User: The target is a transcriptional repressor from Mucilaginibacter.

Target sequence: MNYQTQIHRASKSRLTEKQKEYNRVNDLIVEFINTLTDTKDAEFLWLEITKKGYKMSITSFYSRLKKLVEAGLIIKIHVANNKFVYKSTLY

Starting nanobody, numbered sequentially along the chain: QLQLVESGGGLVQAGGSLRLSCTASGRTYLMGWFRQGPGKEREFVALINVKLGKAYYADSVKGRFTISRDNAKNTLYLQMNSLKSEDTAVYYCAASRRIGEMGDGTSYWGKGTRVTVSS

Folding the sequences together gives this model.
């Protein structure tokens, strides 16, 4: 992390600060899912992220999962009616 | 728009083997198999990432079923070995509409092929 990066951030700090935090948490979610060799439902994942100190509503967490699936960073499987699990793209 | 045609279902004795096929009319990101047993909800069986060739299986079929794909024929296979009575179901081929998601109402679905495992 160098000064040129900080200068760009400073010129955009107010407009992008929430975006930076949003992106950091999304990266942590993907990193956590990539440690898993099996599938997990959203509530399990949300609970684990909460244990790591990242507070958010379950509704906000579903919104993040949706975006991560759309970006191709994780896979969502509809395993039964109204039952959904998520997995890493790596395994 | 995307059509999926399954074949290969039938009656087989417990311990036997069966191979299902699914021909797709076009390309997609994920393909897979789901099944619905008598009086049960549809459940996930296996999927494959079309580009990477990586497969994932439900716990109930790991070690017995193998999903594979013939890229040239755009055909998906499910090799089912060591069949049990609880494998009796209508098996559905599915294909993703969106890059990271499969198995919902937005997916493409075949009409299904019936597999009956007798004791």
């Amino acid at each position: 992390m160098n000064y040129q990066t900080q200068i760009h951030r400073a010129s955009k700090s107010r407009l992008t600060e929430k975006q930076k935090e949003y992106n950091r948490v999304n990266d942590l979610i993907v990193e956590f899912i990539n440690t898993l060799t099996d599938t997990k439902d959203a509530e399990f994942l949300w609970l684990e992220i909460t244990k790591k100190g990242y507070k958010m509503s379950i509704t906000s967490f579903y919104s993040r999962l949706k975006k991560l699936v759309e970006a191709g960073l994780i896979i969502k499987i509809h395993v039964a009616n109204n039952k959904f699990v998520y997995k890493s793209t790596l395994y | 728009q995307l059509q999926l045609v399954e074949s290969g279902g039938g009656l087989v004795q417990a311990g036997g083997s069966l191979r299902l096929s699914c021909t797709a009319s076009g390309r997609t990101y994920l393909m897979g198999w789901f099944r619905q047993g008598p009086g049960k909800e549809r459940e996930f069986v296996a999927l494959i990432n079309v580009k990477l060739g990586k497969a994932y299986y439900a716990d109930s079929v790991k070690g017995r079923f193998t999903i594979s794909r013939d890229n040239a024929k755009n055909t998906l296979y499910l090799q089912m070995n060591s069949l049990k009575s609880e494998d009796t179901a209508v098996y559905y081929c599915a294909a993703s509409r969106r890059i990271g998601e499969m198995g919902d109402g937005t997916s493409y679905w075949g009409k299904g092929t019936r597999v009956t495992v007798s004791s």

Expert: All structures and binding outcomes here are computed predictions, not experimental measurements.

User: The first candidate changes the binder's CDR3 loop: glycine 100 to phenylalanine, methionine 102 to alanine and glycine 103 to asparagine. Gly100 and Met102 hydrogen-bond backbone to backbone with target Lys76. Met102 does likewise with target His78, which Gly103 grazes. Would this outcompete the starting baseline?

Expert: No, plausibly it would lose badly. No reliable binding pose emerges, and the three effects cannot be separated.

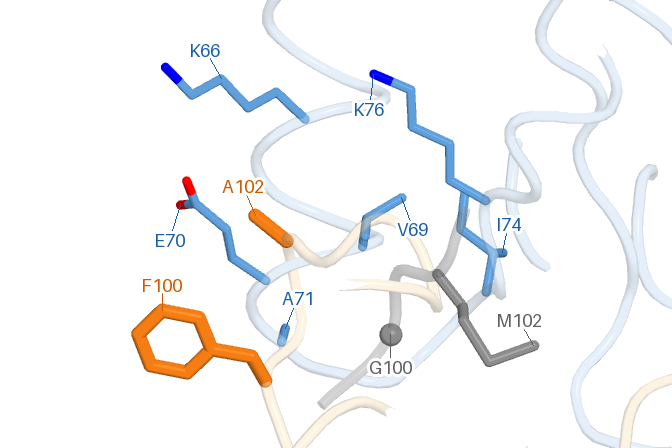
Glycine 100 to phenylalanine and methionine 102 to alanine are overlaid on the baseline pose, with old side chains gray, new ones orange and target residues, including Val69 and Lys76, blue. Only one of the repeated predictions is pictured each time, with dashes for its possible hydrogen bonds; a bond that most other predictions lack is treated as absent in the text.

User: Binder Glu101 forms a salt bridge with target Lys76 and a hydrogen bond with His78. Does glutamate 101 to aspartate, with glycine 100 to arginine and methionine 102 to leucine, give better affinity?

Expert: No, predicted affinity is much poorer, with no dependable pose. Shorter aspartate may miss its partners, or arginine may crowd the backbone pairing.

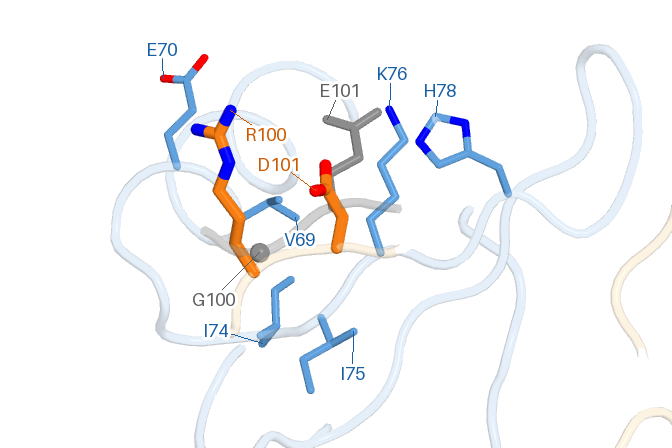
Glycine 100 to arginine and glutamate 101 to aspartate appear near target Lys76 and His78.

User: How would binding shift with only glycine 100 to phenylalanine, where the backbone pairs with target Lys76?

Expert: It would likely weaken. The binder's placement becomes uncertain, perhaps because a ring fits poorly where the backbones meet.

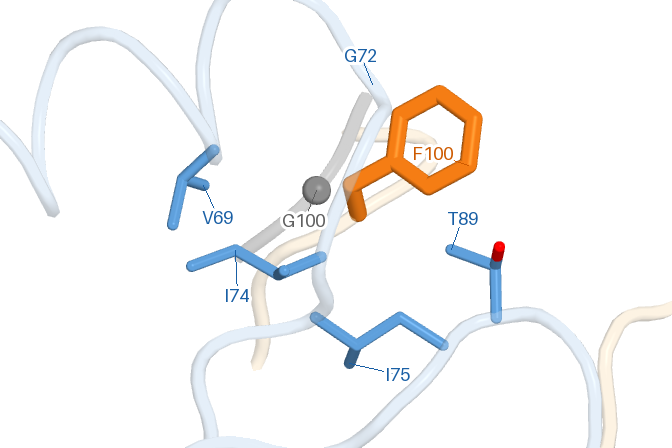
Glycine 100 to phenylalanine is shown with target Val69, Gly72 and Ile74.

User: If the smaller change of glycine 100 to valine were the only difference, would binding remain the same?

Expert: No, it is predicted to decrease sharply, leaving no convincing pose. Valine branches right beside the backbone, which may be especially awkward here.

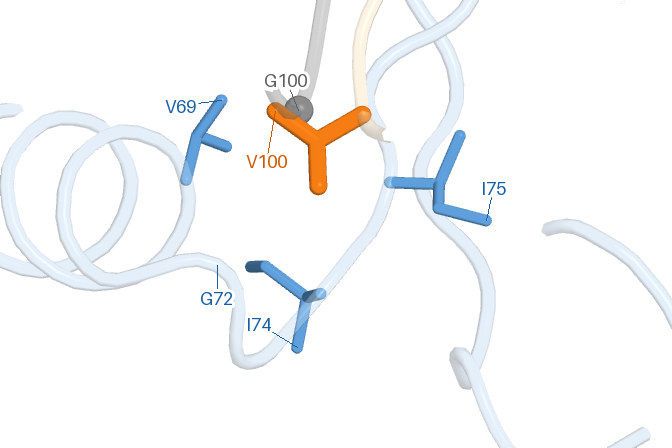
Glycine 100 to valine appears beside target Val69, Ile74 and Ile75.

User: Binder Tyr56, in the CDR2 region, hydrogen-bonds to target Thr39 and rests against Ile77 and Lys87. Does tyrosine 56 to asparagine, with glycine 100 to isoleucine and glycine 103 to alanine, weaken or strengthen the association?

Expert: It weakens the modelled association greatly, and the new contacts are unresolved. Losing Gly100 could be enough, though the other mutations may contribute.

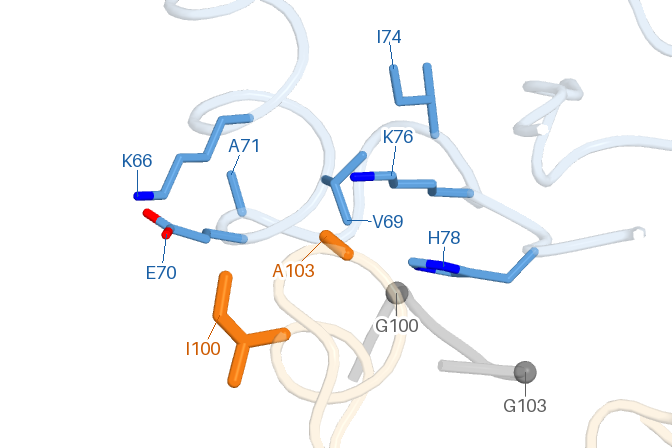
Glycine 100 to isoleucine and glycine 103 to alanine are overlaid on the baseline pose near target Val69, Lys76 and His78.

User: Would tyrosine 56 to leucine, glutamate 101 to leucine and glycine 103 to tyrosine outcompete the baseline? The original residues meet target Thr39, Lys76 and His78, respectively.

Expert: No, plausibly this would lose by a wide margin. It has no settled pose. Leucine side chains make neither hydrogen bonds nor salt bridges, which may explain part of the loss.

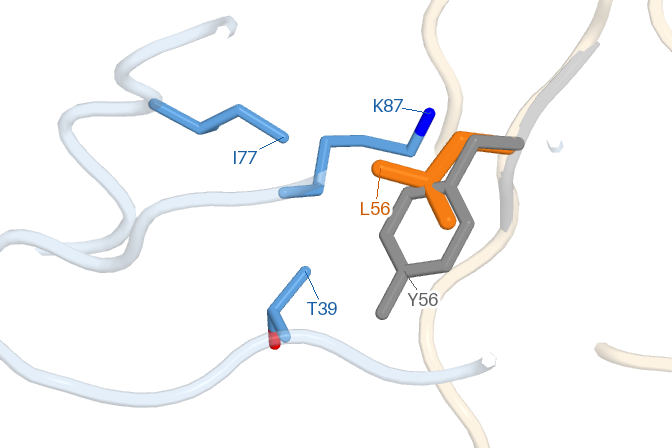
Tyrosine 56 to leucine is overlaid on the baseline pose beside target Thr39, Ile77 and Lys87.

User: Does glycine 100 to leucine alone, at the backbone contact with target Lys76, give better affinity?

Expert: No, expected affinity is poorer and the pose is uncertain. The penalty is milder than with valine, possibly because leucine branches farther from the backbone.

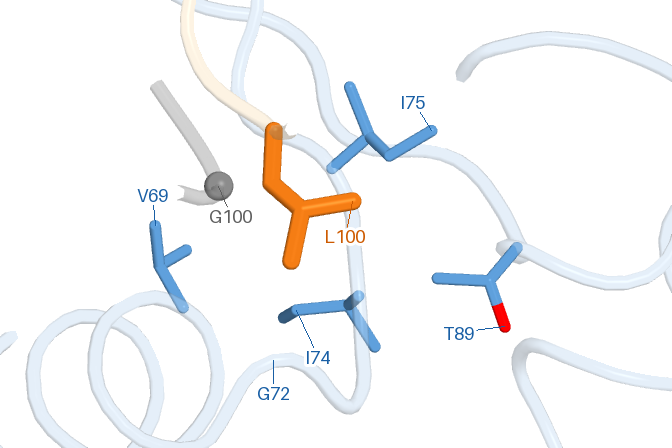
Glycine 100 to leucine is shown with target Val69, Ile74 and Ile75.

User: How would binding shift with methionine 102 to phenylalanine and aspartate 104 to glutamate? Both original residues contact target His78, Met102 through its backbone.

Expert: It would likely weaken. Without a trustworthy pose, the contacts cannot show which mutation is responsible.

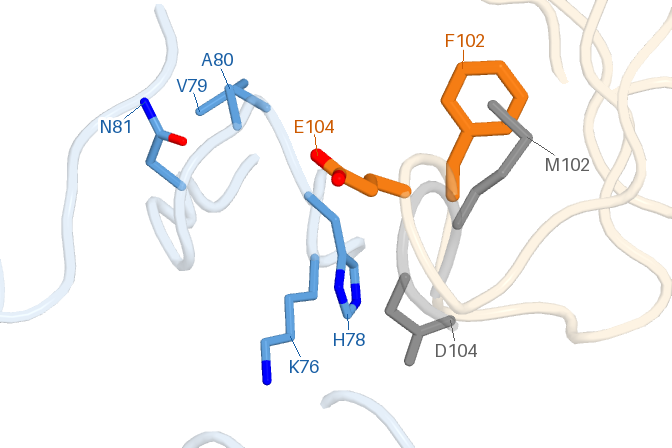
Methionine 102 to phenylalanine and aspartate 104 to glutamate appear near target Lys76, His78 and Val79.

User: Suppose methionine 102 to phenylalanine comes instead with alanine 55 to threonine and arginine 98 to serine, two positions lacking steady target contacts. Would binding remain the same?

Expert: No, it is predicted to increase, and all three mutations enter the baseline. Binder Phe102 keeps the backbone bonds to target Lys76 and His78, Thr55 brushes target Tyr91, and Ser98 makes no lasting contact. These contacts do not explain the gain, but the result casts suspicion on Glu104 in the previous candidate.

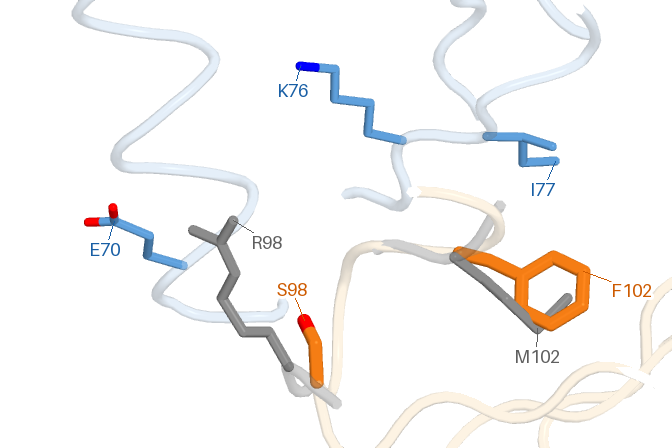
Methionine 102 to phenylalanine and arginine 98 to serine are shown with target Glu70, Lys76 and Ile77.

User: Binder Leu52 grazes target Thr89, while Tyr56 and Gly100 still bond to target Thr39 and Lys76. Does combining leucine 52 to methionine, tyrosine 56 to lysine and glycine 100 to isoleucine weaken or strengthen the association?

Expert: It weakens the predicted association severely, with no clear pose. Besides the likely cost of replacing Gly100, the new lysine might repel target Lys87.

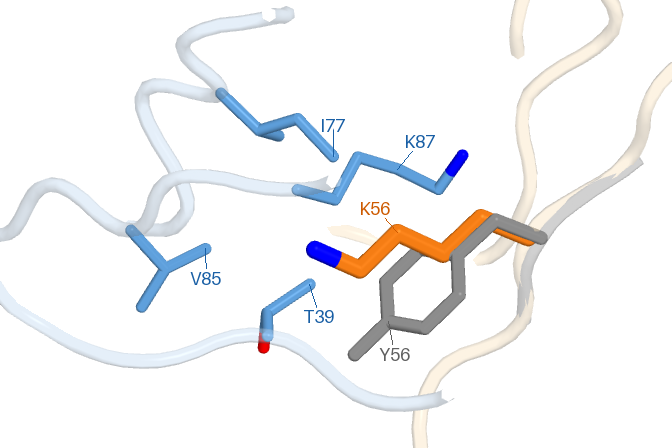
Tyrosine 56 to lysine is overlaid on the baseline pose near target Thr39, Ile77 and Lys87.

User: Binder Leu47, like Tyr56, lies against target Ile77. Binder Lys54 touches target Leu90 and Tyr91 and hydrogen-bonds to the Leu90 backbone. Would leucine 47 to valine, lysine 54 to arginine and tyrosine 56 to asparagine outcompete the baseline?

Expert: No, plausibly this would lose heavily. Val47, Arg54 and Asn56 contact target Ile75, Thr89 and Lys87, respectively. Binder Glu101 loses its salt bridge, and binder Asp59 approaches the similarly charged target Asp38. Reduced packing around target Ile77 may let the interface slip.

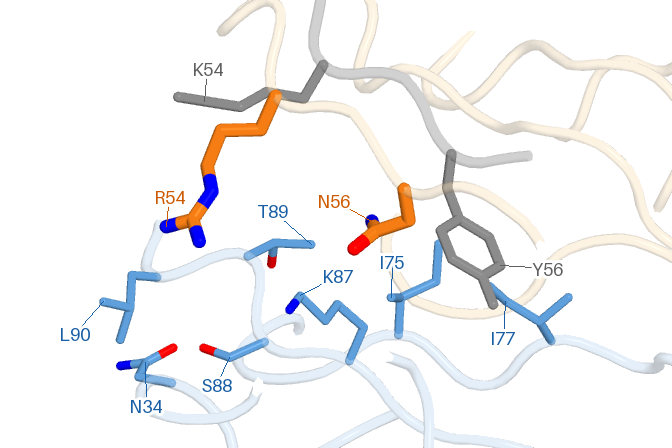
Tyrosine 56 to asparagine and lysine 54 to arginine appear with target Ile77, Lys87, Thr89 and Leu90.

User: Binder Gly103 only skims target His78. Does glycine 103 to threonine give better affinity?

Expert: No, computed affinity is far poorer, and no reliable pose remains. Despite its minimal contact, glycine may provide a bend or clearance that the loop needs.

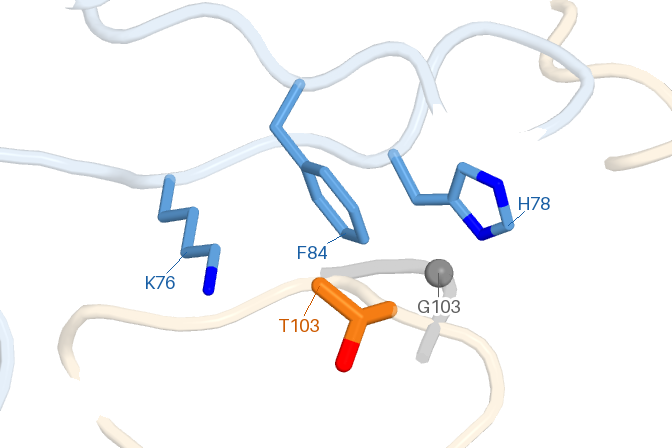
Glycine 103 to threonine is shown near target Lys76, His78 and Phe84.

User: How would binding shift with glycine 100 to proline, at the backbone bond to target Lys76?

Expert: It would likely weaken greatly, with the placement unresolved. Proline restricts the backbone and lacks an amide hydrogen, but the other substitutions suggest a broader need for glycine's small size or flexibility.

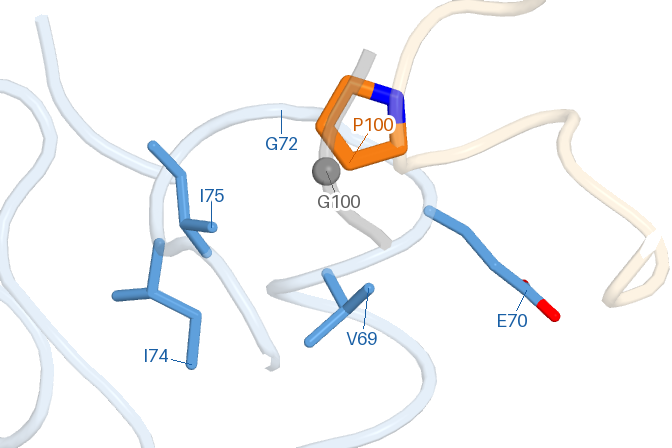
Glycine 100 to proline is overlaid on the baseline pose beside target Val69, Gly72 and Ile74.

User: Binder Ile99 rests on target Gly72, while Leu52 and Tyr56 sit by target Thr89 and Ile77. If leucine 52 to isoleucine, tyrosine 56 to arginine and isoleucine 99 to leucine were the only differences, would binding remain the same?

Expert: No, it is expected to fall steeply, without a credible pose. Arginine beside the positive target Lys87 is one suspect, though its effect is not isolated.

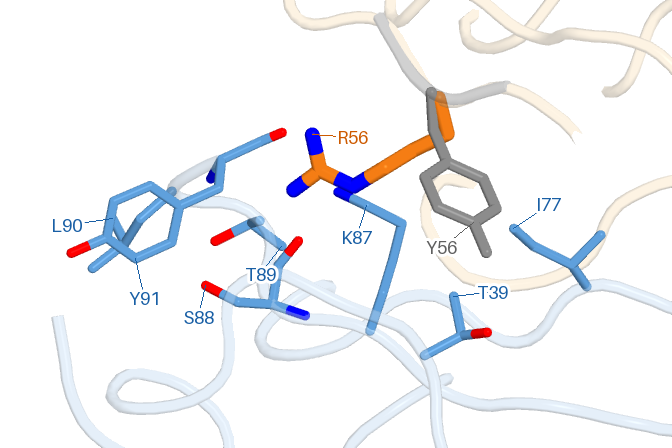
Tyrosine 56 to arginine is overlaid on the baseline pose near target Thr39, Ile77 and Lys87.

User: Does glycine 53 to aspartate with tyrosine 56 to valine weaken or strengthen the association? Binder Gly53 has no steady contact, whereas Tyr56 touches target Thr39, Ile77 and Lys87.

Expert: It strengthens the predicted association, so both mutations join the baseline. Val56 still packs against target Ile77 and Lys87. The hydrogen bond to target Thr39 disappears, as does the one from binder Lys54 to target Leu90. Compact nonpolar packing may suffice at position 56, though either mutation could supply the gain.

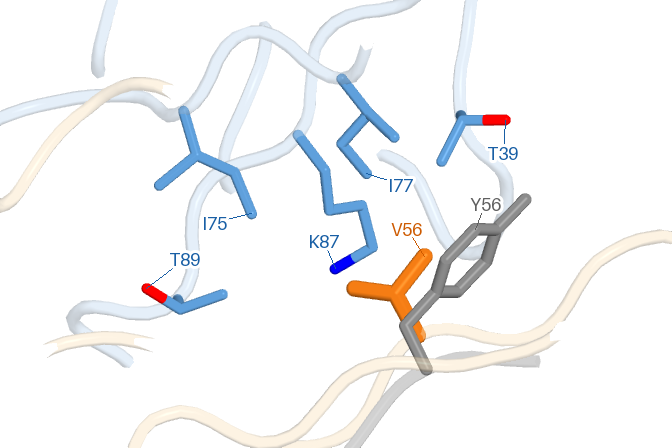
Tyrosine 56 to valine appears among target Thr39, Ile77 and Lys87.

User: Binder Asp104 now hydrogen-bonds to target His78, which Gly103 still grazes. Would reverting valine 56 to tyrosine, with glycine 103 to threonine and aspartate 104 to glutamate, outcompete this baseline?

Expert: No, plausibly it would lose badly, and its contacts are uncertain. Thr103 is the leading suspect, since it is very damaging alone in the previous baseline.

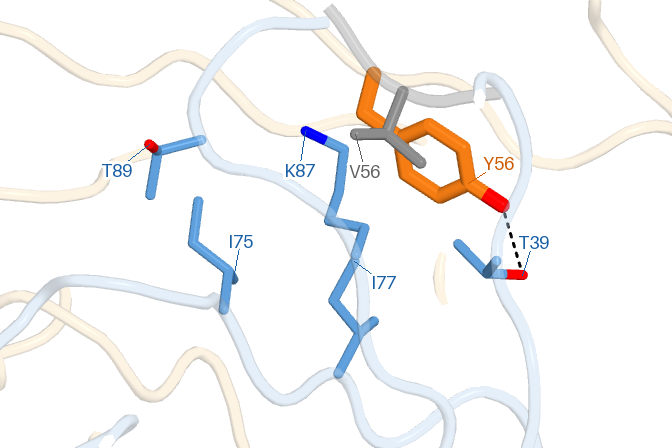
Valine 56 to tyrosine is shown with target Thr39, Ile77 and Lys87.

User: Binder Leu47 nestles against target Ile75 and Ile77, and Glu101 engages target Lys76 and His78. Does leucine 47 to tyrosine with glutamate 101 to aspartate give better affinity?

Expert: No, predicted affinity is much poorer, with no dependable pose. Tyrosine may overfill the hydrophobic contact, or aspartate may keep the charge but lack the reach.

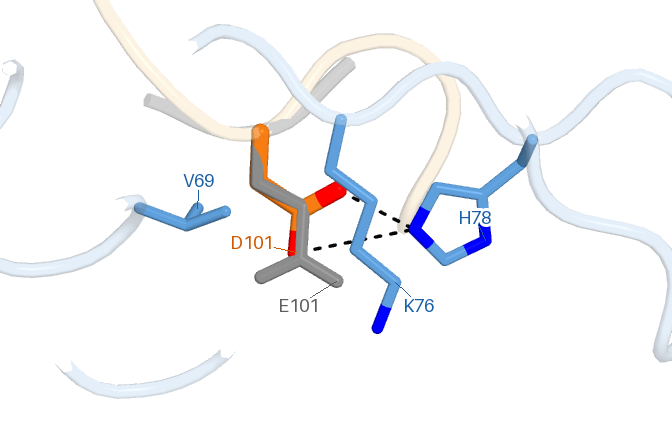
Glutamate 101 to aspartate appears near target Val69, Lys76 and His78.

User: How would binding shift with glycine 100 to methionine, glycine 103 to tyrosine and threonine 106 to glutamine? Binder Gly100 pairs with target Lys76, and the other two lightly touch target His78.

Expert: It would likely weaken drastically. No clear pose forms, plausibly because both sensitive glycines are gone.

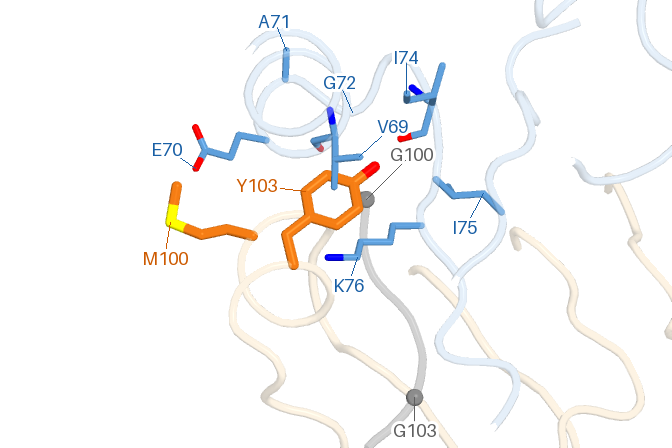
Glycine 100 to methionine and glycine 103 to tyrosine are overlaid on the baseline pose near target Val69, Ile74 and Lys76.

User: Binder Ile99 still contacts target Gly72. If isoleucine 99 to proline were the only difference, would binding remain the same?

Expert: No, it is predicted to increase, and the mutation is kept. Pro99 retains that contact, binder Phe34 gains packing against target His78, and Glu101 loses its packing against target Lys76 while keeping the salt bridge. Proline may hold the loop in a shape suited to backbone pairing.

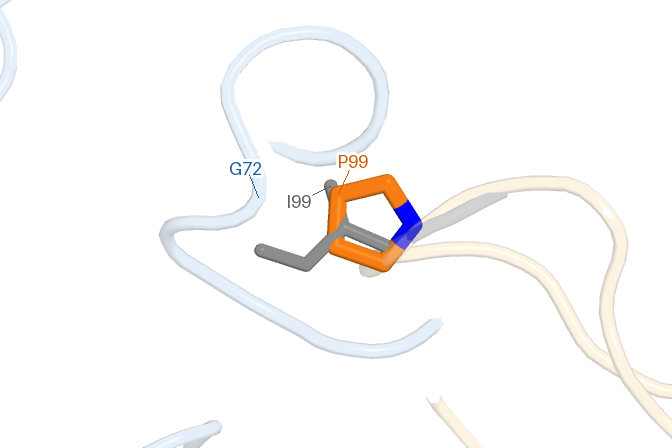
Isoleucine 99 to proline is shown beside target Gly72.

User: Which design comes out best overall?

Expert: The one combining glycine 53 to aspartate, alanine 55 to threonine, tyrosine 56 to valine, arginine 98 to serine, isoleucine 99 to proline and methionine 102 to phenylalanine. It is predicted to bind far better than the start, with a confidently modelled interface.

Its sequence: QLQLVESGGGLVQAGGSLRLSCTASGRTYLMGWFRQGPGKEREFVALINVKLDKTVYADSVKGRFTISRDNAKNTLYLQMNSLKSEDTAVYYCAASRSPGEFGDGTSYWGKGTRVTVSS

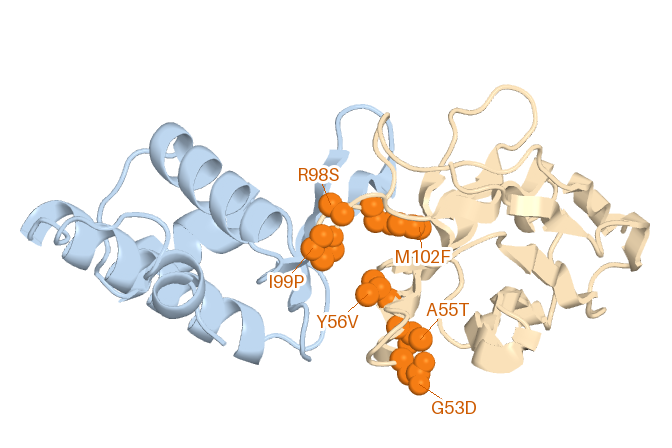
The final complex shows the target in pale blue and the binder in pale orange, with mutated side chains as orange spheres.

User: What does this target want from a binder?

Expert: The predictions favor a CDR3 whose backbone, at positions 100 and 102, pairs with the target strand at Lys76 and His78. In the binder, they favor proline at 99 and glycine at 100 and 103, with either methionine or phenylalanine able to pair at 102. The best design also keeps Glu101 for its salt bridge and Asp104 against target His78, though neither is changed alone.

Nonpolar packing supports that pairing. Binder Phe44, Leu47 and Val56 surround target Ile77, while binder Leu30, Phe34 and Leu52 meet target Ile75, His78 and Thr89. Further hydrogen bonds join binder Phe44's backbone to target Val79, and binder Glu41 to target Asn81.

The predictions argue most directly against replacing binder Gly100 or Gly103. Less certainly, because the mutations come in combinations, they disfavor positive charge at 56, resizing Leu47, shortening or neutralizing Glu101, and lengthening Asp104.